# Reading the interface of a minibinder on a KilA-N domain protein

The target is a KilA-N DNA-binding domain-containing protein from Eubacteriales. The binder is a small protein of three helices, numbered 1 to 3 below.

Target sequence: MENNLVLKGMKNIDGMKFHDIEGGFGEGKKAMLVKEIANIHKKEFKHINEAINKNRKRFNDNVDIIDLKGTEFAVDLIDSGIYTQNSMNASKNIYLLSERGYAKLLKILEDDVAWEQYDKLVDGYFTLRAKEKSGQANNFKTTEELLIYQLQEQLKVKKQLNEVNHRALEAKNKVEKLDKKVDDKFGELPLFTVDSKALSKLANSKMTAVLGGKKSPAYKKLNRKGWADLYGQVHREFGVSEIGAIKRKDLEKARQVIIDYVLPTHLKEQVEIANNQIEFEKAN

Starting binder sequence: GDDDDDDEEDEEDYKEFAKFFKKFLKKYGIADLDDDEDLTLDTVLALIKKAYEKYKNATDPDDKKKYKRNFNILVFIFSVLMEMSSQ

Here is the predicted structure of the unmutated complex.
């Protein structure tokens, strides 16, 4: 919730006339309407609004800029005569800038004329004021010395936050390296028993298929030779003496080796002879 | 991923505004930094302290006004650059 905005009357700084507006951006903080900034810099109000809108992302809401359109304070602007109802209705945005918002606007405009007016407004209106707290005020001789102390503390805290952030990033990187190391080491472990059994079932299904079924003559005659060849190939592919020793990272490759398995030519011929001999005998 | 983009924009804005403020400080005789030297927050804080000491020690009323003005301008610059800093 924003602090209430206060219209404190007219100011005149070296012939620059504008309304003194306080609040909205924080207790005691000064603000200025873009309409009045435009008048001070002899620019069209509409063109300054367009420059702000083109660069809107550079203005932090409630820190740099407040849009007063549709707010209760907009009614105050009409009641005070700063806006008419017609000019308020015609405006898409009614921008109020903080000191920081004003500085951003001046940089965006890069207007040669703005330097003299900027200097006068910074010196006369946008003076940063230290907020006095009971304990701190007693420790300092002047408001300026308190302000310097506060700026020093702000910078110190900022540097400490940057250091903490750096340490957090280093910790994140170490955790990521550890996660990768754990995954790599996990992948080097032998298969879980359930996965080893699943591979064995897949191998059984494949051997049954390539031999012509469990009841085929080839299965009865050649299953031992078939098993020796299939498991021999799997063991050679993964450098193991048993399926259970296959690494967890190799599970899917092991499945594919079994799926793609084909009998060597000599066994394939023996299967055809055994199974076709039965079919030949039945046909006769 | 999104956090990295925000940090880069803040650093770009800092450099842009620091360059602008460096030209301003030179134009008004407040400070004259080397062309290749960035206007850091530490440098601005040092300039603030220097301006305050000159203000405090000034006996000529015109000099006192000048140094108070310089102090206020430098505090303003510090405030803007501090917001933009990712240091």
């Amino acid at each position: 919730m924003e602090n209430n905005l206060v219209l404190k009357g007219m100011k005149n700084i070296d012939g620059m006339k504008f309304h003194d507006i306080e609040g909205g951006f924080g207790e005691g903080k000064k603000a200025m309407l873009v309409k009045e900034i435009a008048n001070i810099h002899k620019k069209e109000f509409k063109h300054i609004n367009e420059a702000i809108n083109k660069n809107r992302k550079r203005f932090n809401d409630n820190v740099d800029i407040i849009d007063l359109k549709g707010t209760e304070f907009a009614v105050d602007l009409i009641d005070s005569g700063i806006y008419t109802q017609n000019s308020m209705n015609a405006s898409k945005n009614i921008y109020l800038l903080s000191e920081r918002g004003y500085a951003k606007l001046l940089k965006i405009l890069e207007d040669d004329v703005a330097w003299e007016q900027y200097d006068k407004l910074v010196d006369g209106y946008f003076t940063l004021r230290a907020k006095e707290k009971s304990g701190q005020a007693n420790n300092f001789k002047t408001t300026e010395e308190l302000l310097i102390y506060q700026l020093q503390e702000q910078l110190k805290v900022k540097k400490q936050l940057n250091e903490v952030n750096h340490r957090a990033l280093e910790a994140k990187n170490k955790v990521e390296k550890l996660d990768k190391k754990v995954d790599d080491k996990f992948g080097e472990l032998p298969l879980f028993t359930v996965d080893s059994k699943a591979l064995s079932k897949l191998a059984n299904s494949k051997m049954t298929a390539v031999l012509g079924g469990k009841k085929s003559p080839a299965y009865k005659k050649l299953n031992r030779k078939g098993w020796a060849d299939l498991y021999g190939q799997v063991h050679r592919e993964f450098g193991v003496s048993e399926i259970g020793a296959i690494k967890r990272k190799d599970l899917e490759k092991a499945r594919q080796v079994i799926i793609d398995y084909v009998l060597p030519t000599h066994l394939k011929e023996q299967v055809e002879i055994a199974n076709n001999q039965i079919e030949f005998e039945k046909a006769n | 991923g999104d956090d990295d983009d925000d940090d880069e924009e803040d650093e770009e804005d800092y450099k842009e505004f620091a360059k602008f403020f460096k030209k301003f400080l030179k134009k008004y005789g407040i400070a004259d930094l080397d062309d290749d030297e960035d206007l850091t927050l530490d440098t601005v804080l040092a300039l603030i302290k220097k301006a305050y000491e000159k203000y405090k020690n000034a006996t000529d009323p015109d000099d006192k006004k000048k140094y108070k003005r310089n102090f206020n301008i430098l505090v303003f610059i510090f405030s803007v650059l501090m917001e933009m800093s990712s240091q």

The site is mostly helical. One stretch of the target, from Glu99 to Val122, mixes basic residues (Arg100, Lys104, Lys107) with the aromatics Trp115 and Tyr118. Another, from Glu144 to Lys159, offers a greasy strip (Leu147, Ile148, Leu151, Leu155) with acids at one end and lysines at the other. Binder helices 1 and 3 cover the first stretch, while helices 2 and 3 cover the second.

Structures and outcomes alike are computed predictions, with no experiment behind them. Each mutant below is compared with the parent sequence, meaning the best design so far, and replaces it only if predicted to bind better.

## Helix 1, helix 2 and the end of helix 3

The first mutant combines F17R and Y52K. In the parent sequence, binder Phe17 lies against target Lys104 and Lys107. Binder Tyr52 hydrogen-bonds to target Thr142 and Glu145 and rests on Glu144, Glu145 and Ile148. Given both swaps, the model would expect binding that is greatly diminished. It finds no reliable placement, so there are no new contacts to read. One likely factor is charge: Arg17 would face two target lysines.

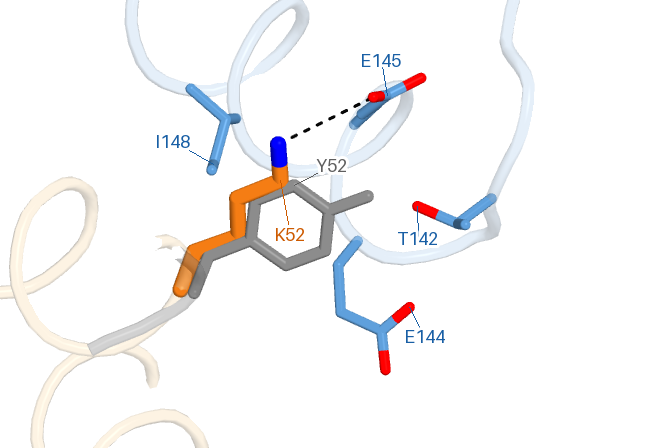
Close-up of Y52K near target Thr142, Glu144, Glu145 and Ile148, with the old side chain in gray, the new one in orange and the target's residues in blue. Throughout, dashed lines are the polar contacts of just the one model drawn; some don't hold up in repeat predictions, and the text doesn't count them.

The next mutant carries E83P and Q87N. Binder Glu83, near the end of helix 3, forms salt bridges with target Arg100 and Lys104 and a hydrogen bond to Asn60, though it also sits close to the like-charged Asp64. Gln87 has no lasting contact. With the parent sequence as the baseline, the pair is predicted to lower affinity for the target. Pro83 only grazes Arg100 and Lys158, Asn87 touches nothing steadily, and binder Met84 loses Lys104. Proline is stiff and suits a helix poorly, which makes it the likelier culprit.

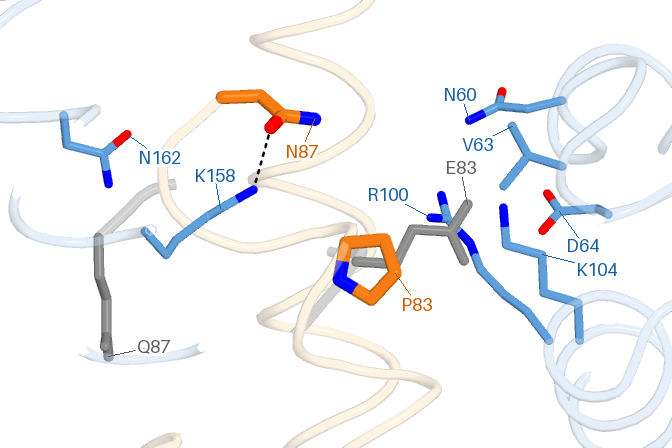
Close-up of E83P and Q87N, with target Asn60, Asp64, Arg100, Lys104 and Lys158 among the residues drawn.

K68N and F76Y come together next, both on helix 3. Binder Lys68 forms a salt bridge with target Glu144, and Phe76 fills a space lined by Glu99, Ala103, Tyr118 and Val122. When the two swaps are introduced, the complex with the target is predicted to be much weaker. Again no trustworthy arrangement emerges. Asparagine has no charge with which to replace the salt bridge to Glu144, a plausible part of the loss, but the pair leaves Tyr76's share open.

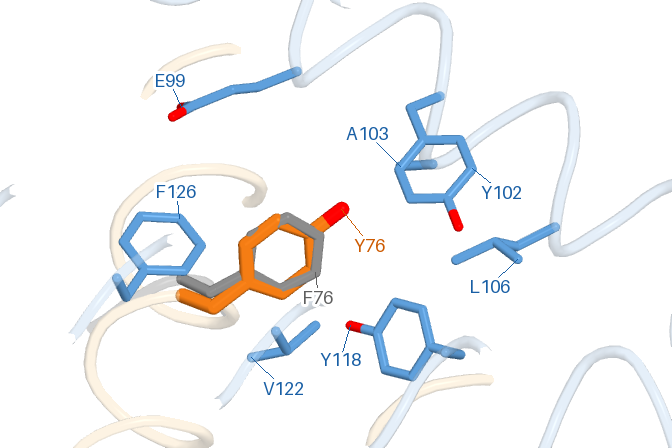
Close-up of F76Y, with target Glu99, Ala103, Tyr118 and Val122 among the residues drawn.

## The aromatic face of helix 1 and its neighbors on helix 3

This mutant pairs F20K with F78Y. Binder Phe20 lies against target Lys107 and Trp115, and binder Phe78 against Leu151. The predicted verdict is strongly destabilizing for binding. Lys20 does find a salt bridge with target Glu110, and Tyr78 keeps Leu151 while hydrogen-bonding to its backbone. Elsewhere, however, binder Ile48 loses Ile148, Phe76 loses Glu99 and Glu83 no longer lies against Arg100. The new polar contacts probably don't repay the aromatic surface given up at position 20.

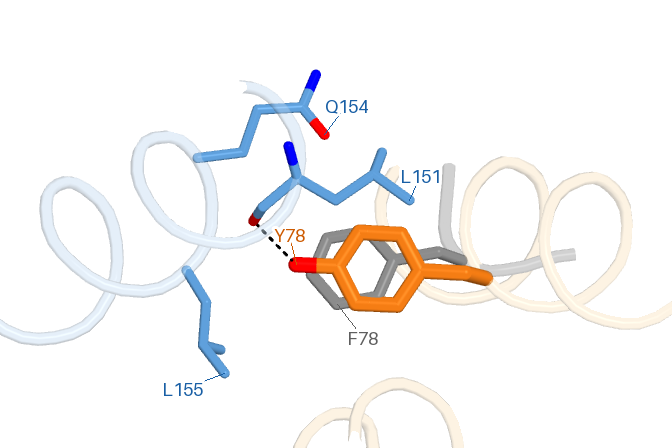
Close-up of F78Y beside target Leu151, Gln154 and Leu155.

K27M and E83Y make up the following mutant. Binder Lys27 has no steady contact, while Glu83 holds the salt bridges to target Arg100 and Lys104 described above. The double mutant is likely to bind the target far less avidly than the parent sequence. The prediction gives no dependable position for either new side chain. Tyrosine is much bulkier than glutamate and has no negative charge, so it may simply not fit here, though K27M can't be cleared.

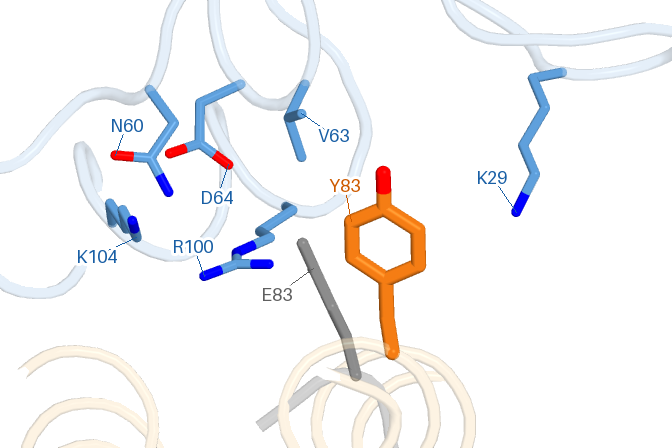
Close-up of E83Y, with target Lys29, Asn60, Asp64, Arg100 and Lys104 among the residues drawn.

Next come F20Y and F21L, side by side on helix 1. Phe20 rests on target Lys107 and Trp115; Phe21 makes only slight contact with Ala103. Binding of the target after this double swap is predicted to deteriorate. Neither Tyr20 nor Leu21 keeps a steady contact, and the disturbance spreads: binder Asp13 loses its salt bridge with Arg58, Phe17 loses Lys104 and Phe76 loses Glu99. Tyrosine's added polarity may suit this greasy spot less well, but the swaps aren't separated.

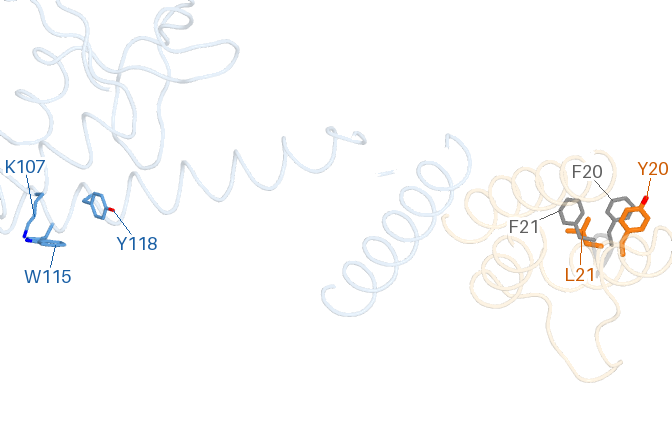
Close-up of F20Y and F21L near target Lys107, Trp115 and Tyr118.

On helix 3, another mutant joins F71Y to N72D. Binder Phe71 lies across target Glu144, Leu147 and Ile148, while Asn72 lightly touches Val122, Asp123 and Thr127. Given these swaps, the model would expect binding that is greatly diminished. No reliable placement comes out, so the contacts can't explain the drop. Asp72 would bring a negative charge near target Asp123, which may contribute.

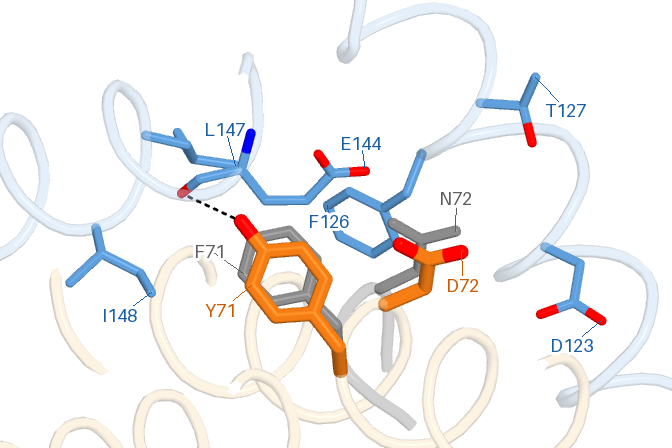
Close-up of F71Y and N72D, with target Asp123, Thr127, Glu144, Leu147 and Ile148 among the residues drawn.

E16R and F17Y then alter the part of helix 1 that faces the target's basic residues. Binder Glu16 forms salt bridges with target Arg58 and Lys107, and Phe17 lies against Lys104 and Lys107. With the parent sequence as the baseline, this pair is predicted to lower affinity for the target. Tyr17 keeps both lysines, but Arg16 holds nothing steadily. Binder Phe76, Glu83 and Met84 also lose contacts with Glu99, Arg100 and Lys104 respectively. Suspicion falls on Arg16, whose positive charge replaces a negative one beside basic residues.

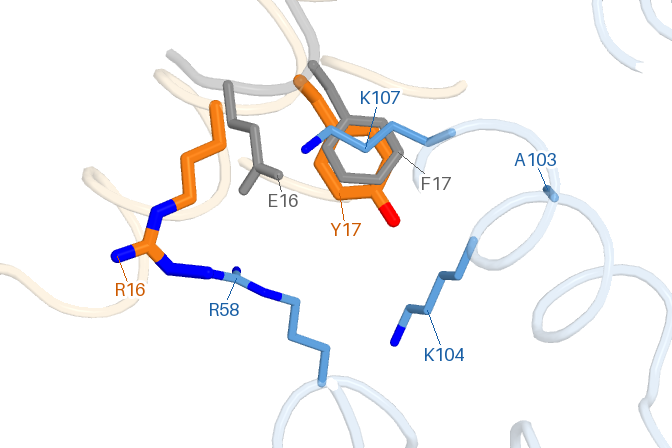
Close-up of E16R and F17Y beside target Arg58, Ala103, Lys104 and Lys107.

## Where helices 1 and 3 meet the target's aromatic patch

The next mutant brings F24Q together with F76Y. Binder Phe24 lies against target Trp115 and Tyr118, and Phe76 against Glu99, Ala103, Tyr118 and Val122. When both swaps are introduced, the complex with the target is predicted to be tighter. Gln24 makes no steady contact, but Tyr76 hydrogen-bonds to the backbone of Glu99 and Ala103 and also touches Tyr102, Val122 and Phe126. Binder Asp13 trades Arg58 for salt bridges with Arg100 and Lys104, a likely source of the gain. The swaps aren't tested apart, and both carry forward into a new parent sequence.

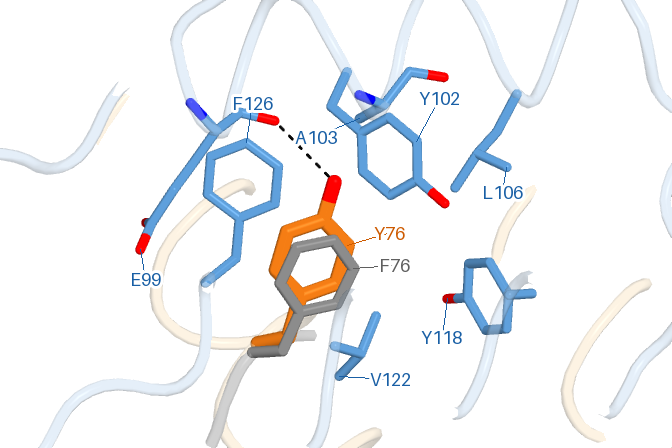
Close-up of F76Y, with target Glu99, Tyr102, Ala103, Val122 and Phe126 among the residues drawn.

From this new parent, a mutant takes F20E and F71Y. Phe20 now lies against target Leu106 and Lys107; Phe71 still covers Glu144, Leu147 and Ile148. The predicted verdict is strongly destabilizing for binding. Glu20 ends up near the like-charged Glu110. Tyr71 gains a hydrogen bond to the backbone of Glu144 but loses Leu147, and binder Tyr76 loses its hold on Glu99 and Ala103. As with Lys20, a charge in place of the aromatic ring is a reasonable suspect.

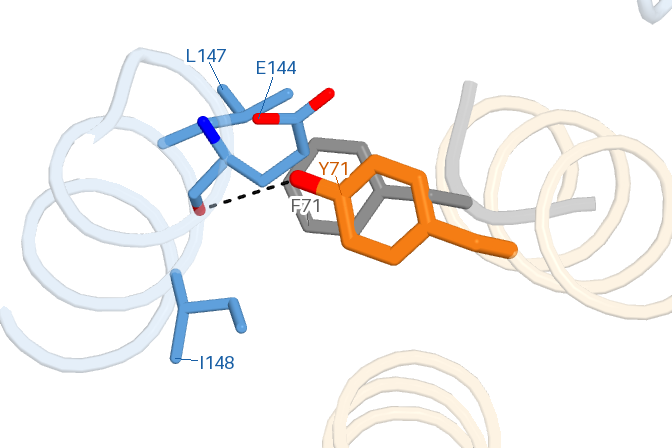
Close-up of F71Y beside target Glu144, Leu147 and Ile148.

F78I and S85T follow, both on helix 3. Phe78 rests on target Leu151, and Ser85 hydrogen-bonds to Lys158 through both its backbone and its side chain. This mutant is likely to bind the target about as well as the parent sequence, so neither swap is kept. Ile78 still covers Leu151, and Thr85 keeps the backbone hydrogen bond. Binder Val75 and Met82 each lose a contact nearby. Both swaps preserve the general character of the side chain, which may be why so little changes.

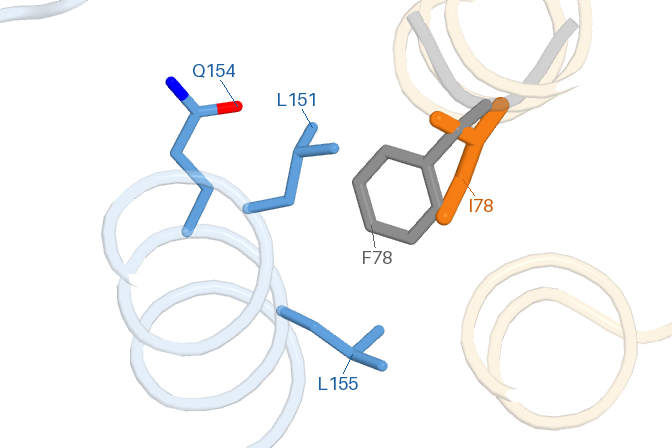
Close-up of F78I beside target Leu151, Gln154 and Leu155.

Another mutant combines Y76G with V80E. Tyr76 holds the backbone of target Glu99 and Ala103 and touches Tyr102, Val122 and Phe126, while binder Val80 lies against Glu99 and Ala103. Binding of the target after these swaps is predicted to deteriorate sharply. Gly76 scarcely reaches Val122, Glu80 has no steady contact, and the whole binder shifts, costing Asp13 its salt bridges with Arg100 and Lys104. Glycine has no side chain to fill the space, and Glu80 puts a negative charge near Glu99; either could be to blame.

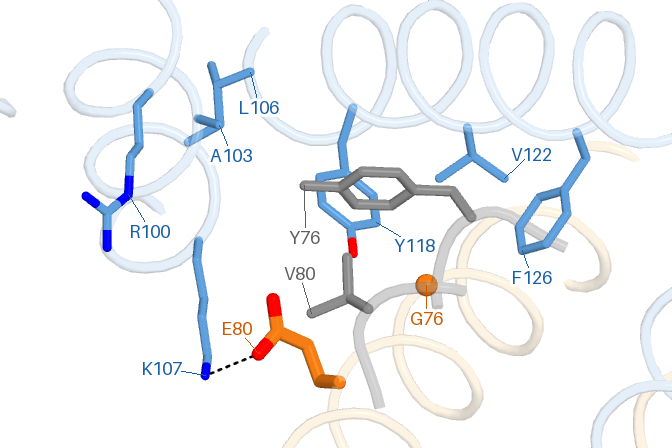
Close-up of Y76G and V80E, with target Arg100, Ala103, Tyr118, Val122 and Phe126 among the residues drawn.

## The charged rim and the outer edge

E16K and S85M sit at opposite ends of the binding surface. Glu16 pairs with target Arg58 and Lys107; Ser85 hydrogen-bonds to Lys158. Given these swaps, the model would expect binding that is greatly diminished. Lys16 loses its partners, and Met85 merely rests on Lys158. The binder shifts, and Asp13 again loses Arg100 and Lys104. Reversing the charge at position 16 beside basic residues is the likelier problem, although S85M may add to it.

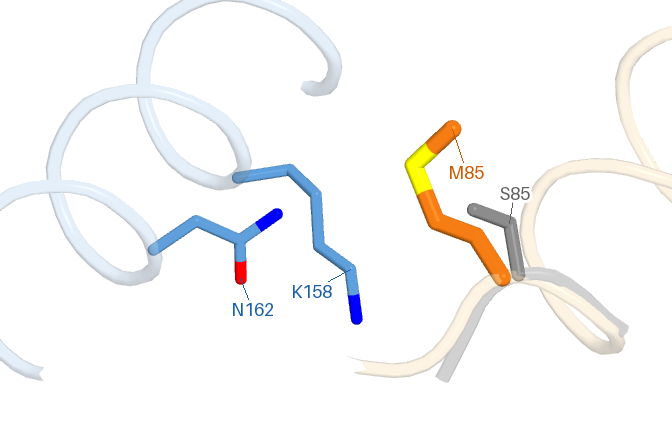
Close-up of S85M near target Lys158 and Asn162.

The mutant with F17Y and E83T revisits two familiar positions. Phe17 lies against target Ala103, Lys104 and Lys107. In this parent, Glu83 forms a salt bridge with Lys29, sits uncomfortably close to Glu99, and hydrogen-bonds to Arg100 through its own backbone. With the parent sequence as the baseline, the pair is predicted to keep affinity for the target about level, and it isn't adopted. Tyr17 keeps both lysines, and Thr83 keeps the backbone hydrogen bond. Threonine gives up the attraction to Lys29 but also the repulsion from Glu99, which may roughly cancel.

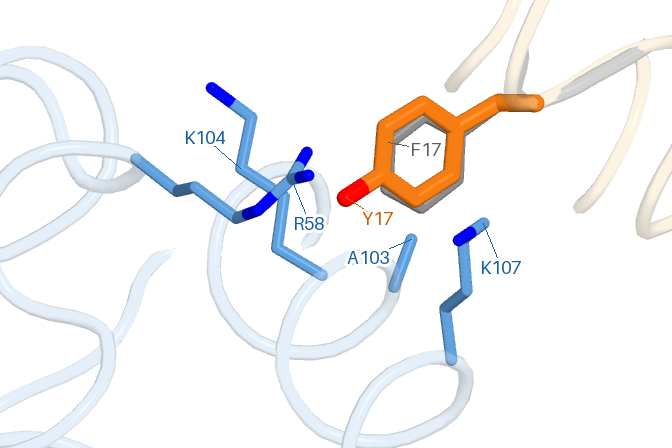
Close-up of F17Y beside target Arg58, Ala103, Lys104 and Lys107.

L41Y and Q87E are next. Binder Leu41, on helix 2, lies against target Leu155 and Lys158, and Gln87 only grazes Lys158. When the two are introduced, the complex with the target is predicted to be weaker. Tyr41 keeps the same neighbors and Glu87 has no steady contact, so the contacts don't explain the drop.

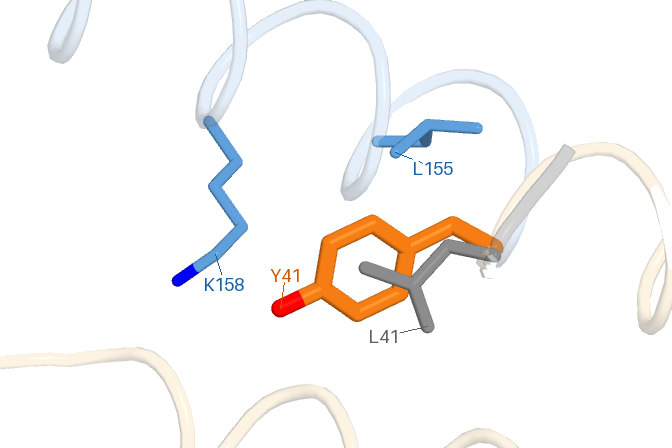
Close-up of L41Y beside target Leu155 and Lys158.

One more mutant joins Y76F to E83D. Tyr76 has its hydrogen bonds to the backbone of target Glu99 and Ala103, and Glu83 its salt bridge with Lys29 and its awkward closeness to Glu99. The predicted verdict is stabilizing for binding, and both swaps are carried forward. Phe76 gives up the hydrogen bonds but reaches Leu106 and Tyr118 as well as Glu99, Tyr102 and Ala103. Asp83 keeps Lys29 and the backbone hydrogen bond to Arg100, and the clash of charge with Glu99 is gone. The shorter acid may therefore keep the attraction without the repulsion, though Phe76 could share the credit.

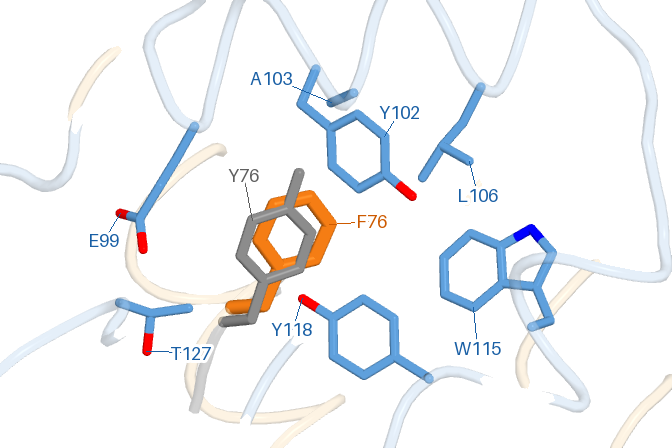
Close-up of Y76F, with target Glu99, Tyr102, Ala103, Leu106 and Tyr118 among the residues drawn.

This last mutant is the overall best, and is predicted to bind far better than the starting design. Because position 76 has returned to phenylalanine, only F24Q and E83D separate the two. In the final model, Gln24 hydrogen-bonds to target Trp115 and lies against it.

Final binder sequence: GDDDDDDEEDEEDYKEFAKFFKKQLKKYGIADLDDDEDLTLDTVLALIKKAYEKYKNATDPDDKKKYKRNFNILVFIFSVLMDMSSQ

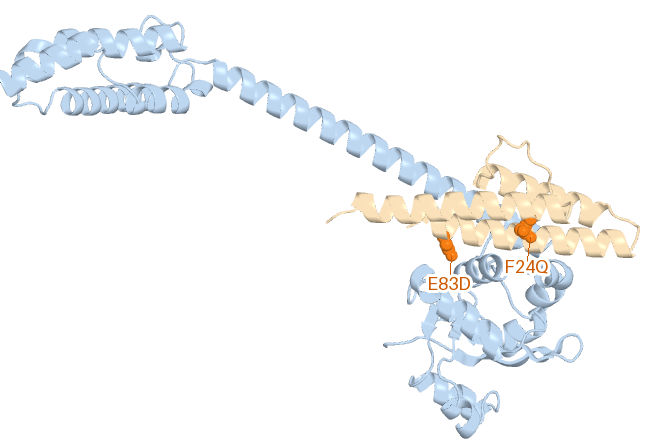
The whole final complex, with the target in pale blue, the binder in pale orange and the side chains that differ from the start as orange spheres.

## What this target wants from a binder

The predictions favor acids on the binder where the target is basic. Asp13 reaches Arg100 and Lys104, and Glu16 reaches Lys107. Both mutants that put a positive charge at position 16 are predicted to be weaker, though each carries a second swap. At position 83, a short acid that can reach Lys29 looks best; threonine seems tolerable, while proline and tyrosine come with losses.

They also favor phenylalanine at position 20, beside Lys107 and Trp115: lysine, glutamate and tyrosine all appear in weaker mutants. Position 17 seems to accept phenylalanine or tyrosine, but arginine is a risk. Position 76 needs an aromatic side chain. Both phenylalanine and tyrosine appear in strong designs, whereas glycine arrives with a large loss. Position 24, by contrast, can be polar.

Along the greasy strip, phenylalanine at 71 is the safer choice, since both mutants with tyrosine there fall far behind, always in company. Position 78 appears to take isoleucine as well as phenylalanine, and leucine at 41 is best left alone, for reasons the contacts don't show. Lys68 and Tyr52, which engage the acids at Glu144 and Glu145, are also worth keeping, though neither has been tested by itself.

The main things to avoid are positive charges facing the target's lysines, charges in place of buried aromatics, and swaps that cost Asp13 its partners. Most of these lessons rest on paired swaps, so single swaps would be the natural next test.